Side Chains at the Interface of a Nanobody and a Bacterial Phage-Related Protein

The target was a phage-related protein from bacteria, or possibly one domain of it: MRFLGDSLQCLREFPEDARHDAGYQLDKVQRGEQPDDFKPMVSVGKGVEELRVTDDSGAYRVIYVARRADAVYVLHAFQKKTQATPKKDIDTAKRRFAQLQRGGK

The starting binder was a nanobody (VHH) of 122 residues: QVQLVESGGGLVQPGGSLRLSCAASGFSIEDLMIGWYRQAPGKQRELVARFVAGLQDVYADSVKGRFTISGDNAKNTVYLQMNSLKPEDTAVYYCNAKPLTVTPTESDYDYWGQGTQVTVSS

Structure prediction before any mutation:
Amino acid sequence: MRFLGDSLQCLREFPEDARHDAGYQLDKVQRGEQPDDFKPMVSVGKGVEELRVTDDSGAYRVIYVARRADAVYVLHAFQKKTQATPKKDIDTAKRRFAQLQRGGK
Amino acid sequence: QVQLVESGGGLVQPGGSLRLSCAASGFSIEDLMIGWYRQAPGKQRELVARFVAGLQDVYADSVKGRFTISGDNAKNTVYLQMNSLKPEDTAVYYCNAKPLTVTPTESDYDYWGQGTQVTVSS
Repeated sequence: MRFLGDSLQCLREFPEDARHDAGYQLDKVQRGEQPDDFKPMVSVGKGVEELRVTDDSGAYRVIYVARRADAVYVLHAFQKKTQATPKKDIDTAKRRFAQLQRGGK
Repeated sequence: QVQLVESGGGLVQPGGSLRLSCAASGFSIEDLMIGWYRQAPGKQRELVARFVAGLQDVYADSVKGRFTISGDNAKNTVYLQMNSLKPEDTAVYYCNAKPLTVTPTESDYDYWGQGTQVTVSS
């Protein structure tokens, strides 16, 4: 798995249970399996998905690119503090997806 | 760039224990995805365990409950503690590292150690 921008640091700042579950689910994607709870993110780009993780402290999201031949690419990681995903988090994911596509990845 | 040195292999009896070490240089282990792989004679190399600092450790089904992967940031070293060893665990064990963060100029290159032999026999 590979991380764009500050997404690794954001993921590492999740509470321990959420952080470990997110890592476990991303490893499943890296093996060609689906995570237990995810959502397609077609508005961000083709093959983009949102991993959904919940623990006692809240709801957490990881936006990543699935089904690339070389790696799973993590675009963004954040805590969902409202029912709707904030536009800024969607725009961050879109920007990083565009950067990944320009790099030929 | 990244250099990996494995150590701790050897000959043990069934039920015994060994601890493998993967000492990294050139990068902090906090910036690497580090895996232990093994290859038995006539077989393909297989993942045994994977370490990413701060994330859940991953194990092959065949080693779950017997092997534990861990990192020591001060020594920049990842360990594989192998307990309840079986003859089927006999293989050359390899450490692998890949940088976690993508940059525009970064190479997608894996780094491999030289391997350390583990032999489990009566």

Residues are numbered sequentially along each chain, not by an antibody scheme. Every structure and outcome below was predicted by computer, and none was checked by experiment.

The site combined a strand region of the target, including R2, F3, L4 and Y73, with a helical surface that included L8, L11, R12, R19, Y24 and D27. In the starting model, the binder's CDR3 lay along the strand. Its L100 and V102 made backbone hydrogen bonds with the backbone of target F3, and its P99 and T101 made backbone hydrogen bonds to target R2. CDR2 covered the helical surface, with binder L55 against target L11 and R19 and binder R50 in a salt bridge with target D27. From CDR1, the backbone of E30 bonded to target R12. Each mutant was built on the running best and compared with it. Substitutions always refer to the binder.

The first mutant combined E30S in CDR1 with V102P and T103P in CDR3, and its predicted affinity class was compromised. Binder V102 had rested against target R2, L4 and Y73 while bonding to the backbone of F3. E30 had bonded to target R12, and T103 had no stable partner. The mutant could not be placed reliably on the target, so its contacts were unknown. Proline has no backbone NH and restricts the chain's shape, which could have upset the strand pairing, but no substitution was tested separately.

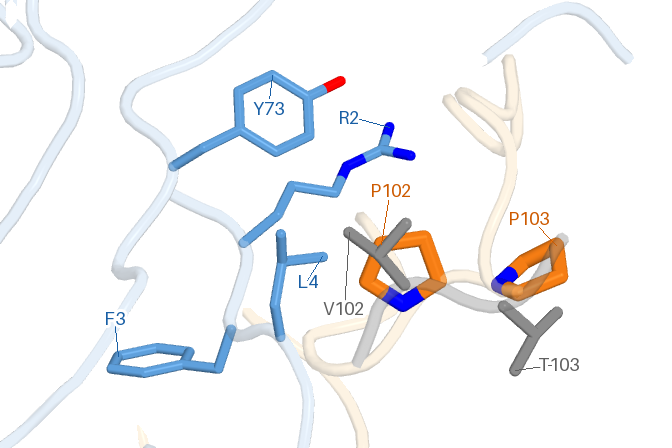
Binder V102P and T103P beside target R2, F3, L4 and Y73, with old side chains gray, new ones orange and target residues blue. The close-ups each come from a single predicted structure, whose polar contacts are dashed; some don't hold up in repeat predictions, and the text doesn't count them.

Once R50L, P99S and L100V were in the sequence, predicted affinity was much lower. No dependable binding pose emerged. Leucine at 50 could not keep the salt bridge to target D27, and valine offered less reach than L100, which had touched target F3 and L8. Serine probably loosened the loop where P99 had bonded to target R2. Any of these could have contributed.

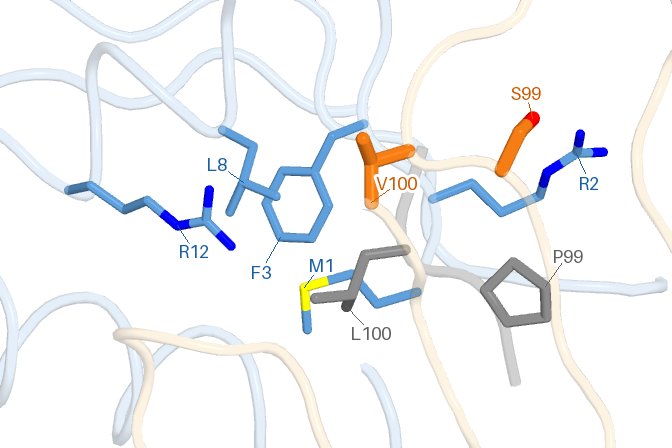
Binder L100V and P99S with target M1, R2, F3, L8 and R12.

When V52I and Q56L were put into CDR2, predicted affinity for the target rose. Binder V52 had made no lasting contact, whereas the longer isoleucine reached target M1. At 56, glutamine had lain against target Y24, and leucine settled against G23 and D27 instead. A glycine leaves an open patch on a helix, which a nonpolar side chain can cover. Both changes plausibly added buried surface, though their shares could not be separated. This mutant became the running best.

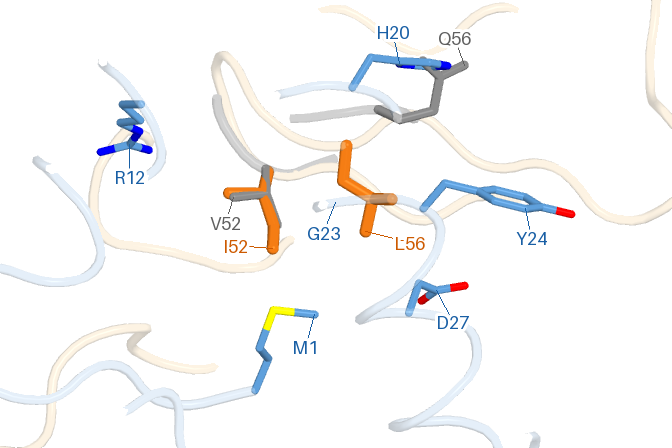
Binder Q56L and V52I with target M1, R12, H20, G23, Y24 and D27.

Binding affinity following I52T, L56A and V58I was predicted to be lower. Threonine at 52 lost the contact with target M1, and alanine at 56 touched target H20 in place of G23 and D27. Isoleucine at 58 did press against target Y24 and D27, which valine had only grazed. The likely reading was that this gain could not pay for the smaller side chains at 52 and 56.

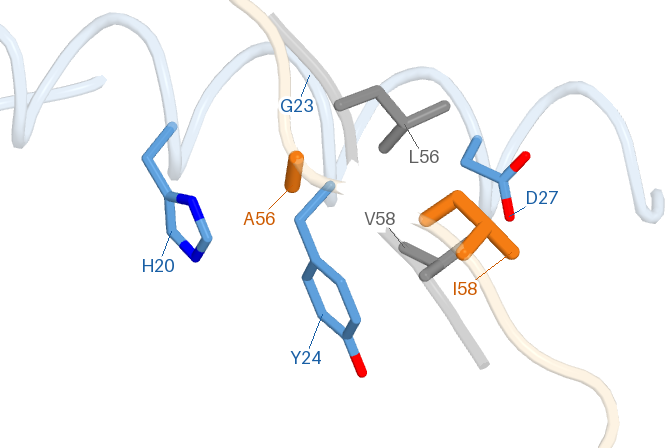
Binder L56A and V58I with target H20, G23, Y24 and D27.

For the mutant carrying A53D, K98Y and L100W, the predicted affinity class was severely compromised. In the running best, the backbone of A53 bonded to target R12, K98 had no consistent contact, and L100 fitted against target F3 and L8. The mutant's position on the target was uncertain. Tryptophan may have been too large for the leucine's place, although the other substitutions could also have been responsible.

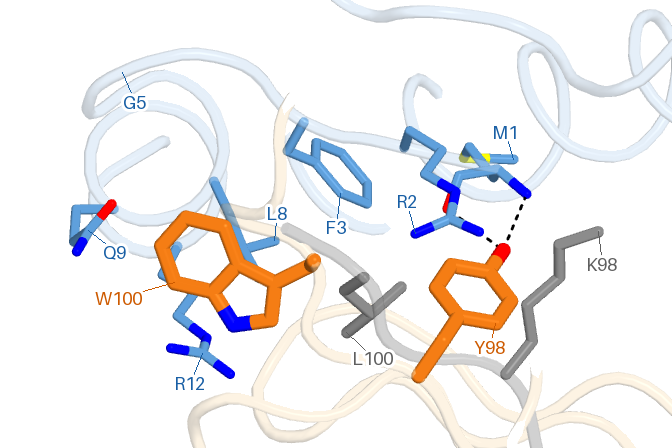
Binder L100W and K98Y with target M1, R2, F3, G5, L8, Q9 and R12.

With R50F and L55D in the sequence, computed affinity was far lower, and the model found no convincing pose. Binder L55 had nestled against target L11, R19 and G23. Aspartate might seem a good partner for R19, but it would have brought a charge into a spot suited to nonpolar packing. Phenylalanine at 50 also removed the charge that paired with target D27, so the cause remained ambiguous.

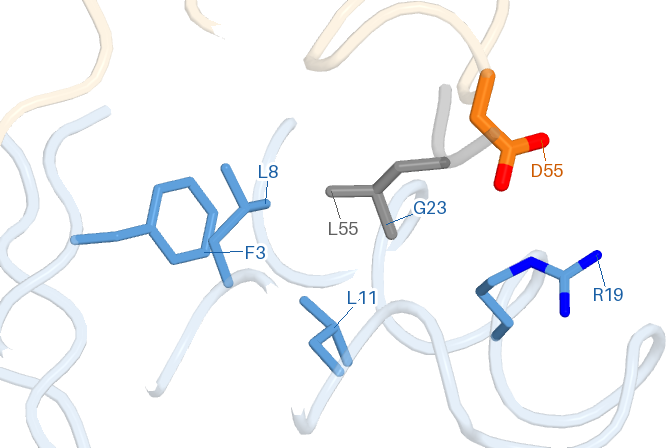
Binder L55D, overlaid on the earlier design's pose, with target F3, L8, L11, R19 and G23.

When R50S, L55S and S107E were introduced, predicted affinity fell sharply. Again there was no trustworthy pose. Serine could supply neither the salt bridge from 50 to target D27 nor the nonpolar bulk that 55 had laid against target L11, R19 and G23. Binder S107 had no regular contact, which made the CDR2 changes the likelier causes without proving it.

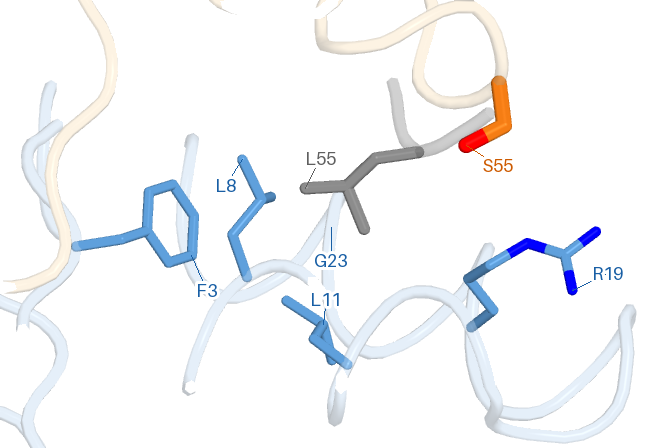
Binder L55S, overlaid on the earlier design's pose, with target F3, L8, L11, R19 and G23.

Affinity following L55W alone turned out far lower in the prediction. Tryptophan kept the leucine's contacts with target L11, R19 and G23 and also reached M1, F3 and L26. Elsewhere, however, binder A53 lost its backbone bond to target R12, and binder L56 came off target D27. The large ring apparently made room for itself by displacing its neighbors. A residue can touch more of the target while the loop as a whole fits less well.

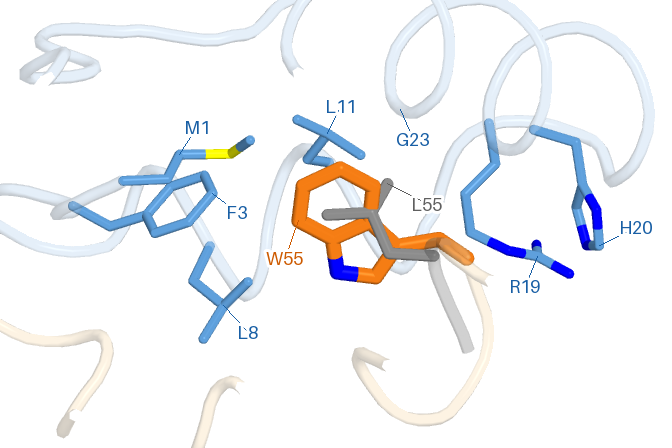
Binder L55W with target M1, F3, L8, L11, R19, H20 and G23.

The predicted affinity class for G54A was essentially unaltered. Glycine and alanine both made a backbone hydrogen bond to target R19. Such a bond needs no particular side chain, and the added methyl group seemed to be tolerated without contributing. The running best kept its glycine.

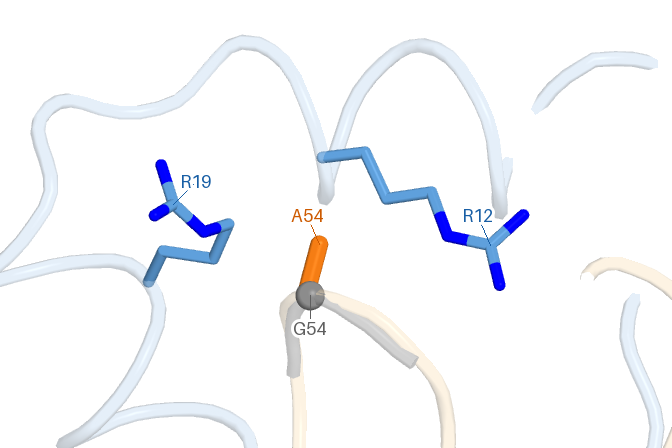
Binder G54A with target R12 and R19.

Once M33Q, G54D and D108P were in the sequence, predicted affinity was higher. In CDR1, methionine at 33 had simply leaned on target Q30, while glutamine formed a hydrogen bond with it. Aspartate at 54 kept the backbone bond to target R19. Its negative charge may have suited the nearby arginines, but no salt bridge appeared. In CDR3, D108 had by then only brushed target R2, and proline made no stable contact. The new hydrogen bond was the most visible gain, yet credit belonged to the set, which was carried forward as the running best.

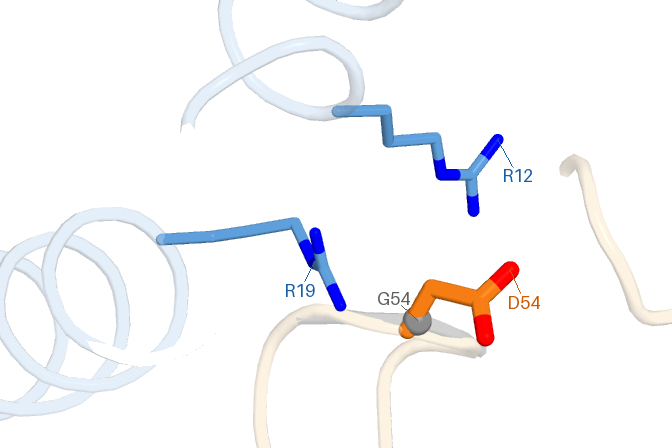
Binder G54D with target R12 and R19.

When A53N was put into the binder, predicted affinity held about steady. Asparagine made the same backbone bond to target R12 as alanine, and its side chain added no contact. As at 54, the main chain appeared to do the work. The substitution was not kept.

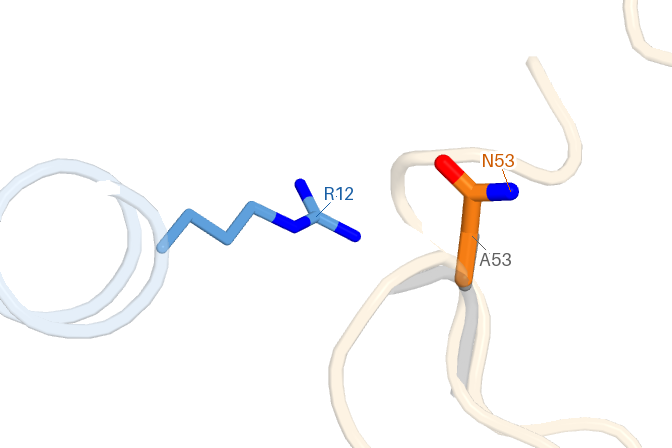
Binder A53N with target R12.

Binding affinity following L100A was computed to be much lower. Alanine preserved the backbone bond and some packing with target F3, but it no longer reached L8. CDR2 rearranged as well: binder I52 and L55 gained contact with target F3, and D54 with target R12, while L55 left target R19 and Q33 lost its bond to target Q30. This single substitution suggested that strand pairing was not enough, and that the leucine side chain helped seat the whole interface.

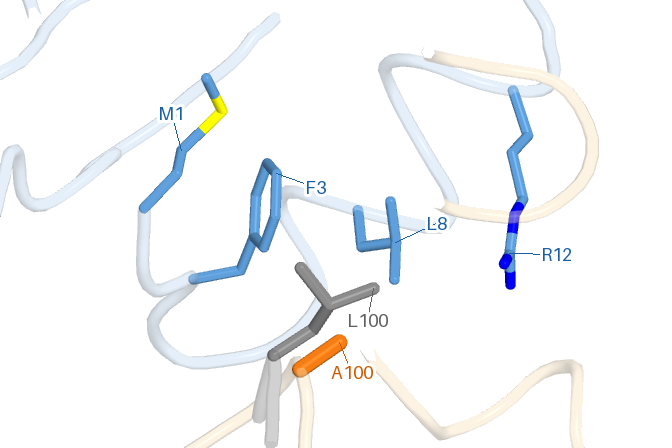
Binder L100A with target M1, F3, L8 and R12.

For R50W, the predicted affinity class was compromised. The salt bridge to target D27 gave way to a ring that only skimmed D27 and Q30. Binder Q33 also lost its bond to target Q30, and binder V58 its packing on target D27. Bulk apparently could not replace a positive charge here, consistent with the earlier mutants that had leucine, phenylalanine or serine at 50.

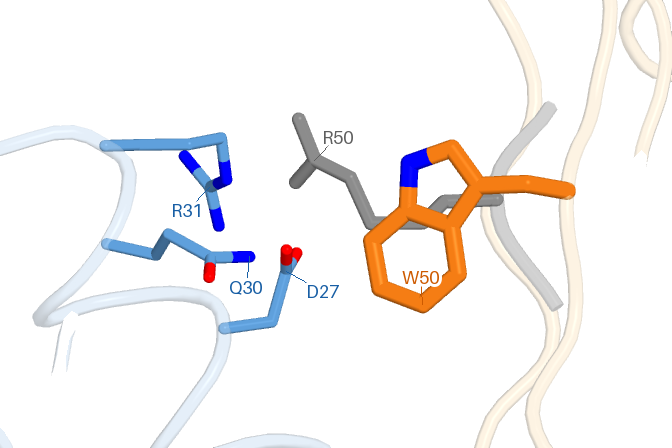
Binder R50W with target D27, Q30 and R31.

With L56D in the sequence, expected affinity was far lower. Leucine had covered target G23 and D27, whereas aspartate placed a negative charge close to that of D27. Binder Q33 lost its bond to target Q30, and L55 slipped off target R19. New contacts formed in CDR3, with K98 against target R2, D110 in a salt bridge to the same arginine, and P104 against target Q99. These seemed unable to offset the repulsion and lost packing.

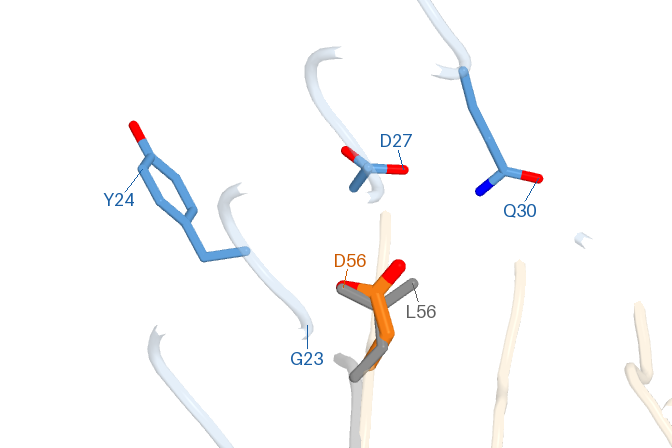
Binder L56D with target G23, Y24, D27 and Q30.

When L55V and L100S were introduced together, predicted affinity dropped steeply. Valine at 55 still touched target L11 but fell short of R19 and G23. Serine at 100 retained the backbone bond to target F3 while losing the packing on F3 and L8, and binder I52 picked up a contact with F3. Given the result for L100A, the change at 100 might have been sufficient, so the cost of valine was uncertain.

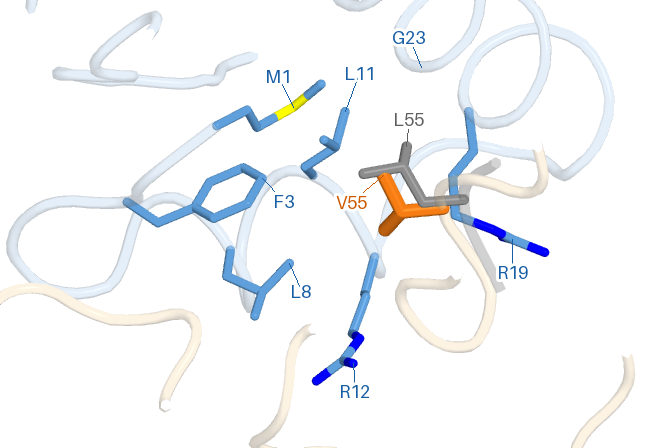
Binder L55V with target M1, F3, L8, L11, R12, R19 and G23.

Affinity following V58Y turned out higher in the prediction. Valine had touched target D27, and tyrosine kept that contact while extending to R31. An aromatic ring can lie well against an arginine side chain, which may explain the gain. Binder R50 now sat close to the like charge of target R31, but the mutant still came out ahead and became the running best.

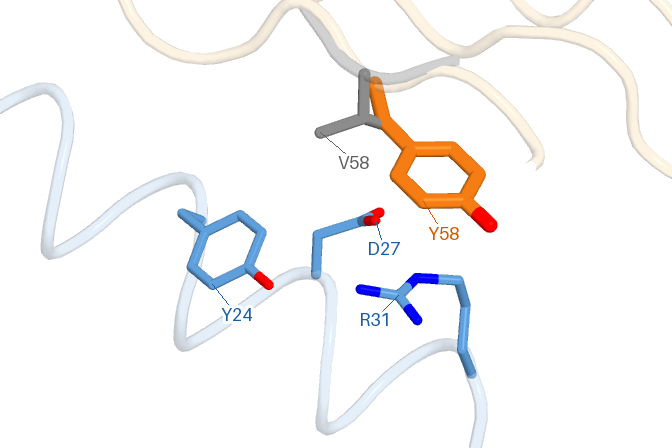
Binder V58Y with target Y24, D27 and R31.

That mutant was the best design overall, carrying M33Q, V52I, G54D, Q56L, V58Y and D108P. It was predicted to bind far better than the starting nanobody, with a confidently modelled interface in which Q33 also bonded to the backbone of target M1.

Its sequence was: QVQLVESGGGLVQPGGSLRLSCAASGFSIEDLQIGWYRQAPGKQRELVARFIADLLDYYADSVKGRFTISGDNAKNTVYLQMNSLKPEDTAVYYCNAKPLTVTPTESPYDYWGQGTQVTVSS

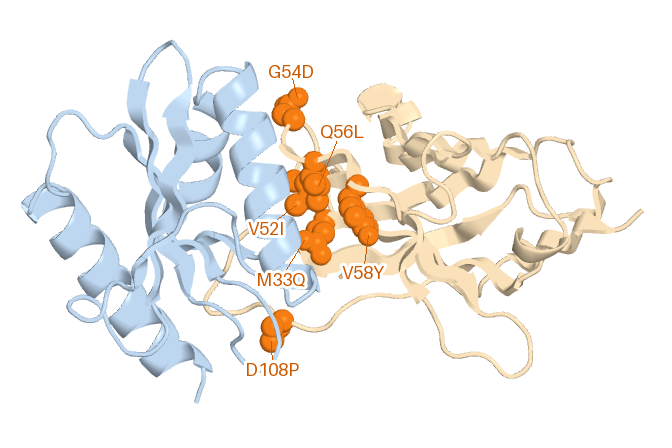
The whole final complex, with the target pale blue, the binder pale orange and side chains that differ from the start shown as orange spheres.

Taken together, the predictions favored a CDR3 paired with the target's strand at R2 and F3, with V102 against target L4 and Y73. They favored leucine at binder 100, reaching target F3 and L8, and leucine at 55, against target L11 and R19. Around target D27 they favored arginine at 50 for the salt bridge, leucine at 56, and tyrosine at 58 extending to R31. Isoleucine at 52 near target M1 and glutamine at 33 near target Q30 belonged to improved combinations, with less certain individual value. Positions 53 and 54 bonded to target R12 and R19 through the backbone and accepted some side chain variation.

The predictions argued against shrinking 100, putting tryptophan at 55, removing the positive charge at 50, or placing an acid at 56 beside target D27. On the weaker evidence of combined substitutions, they also disfavored small or polar residues at 55, a bulky ring at 100, and prolines at 102 and 103.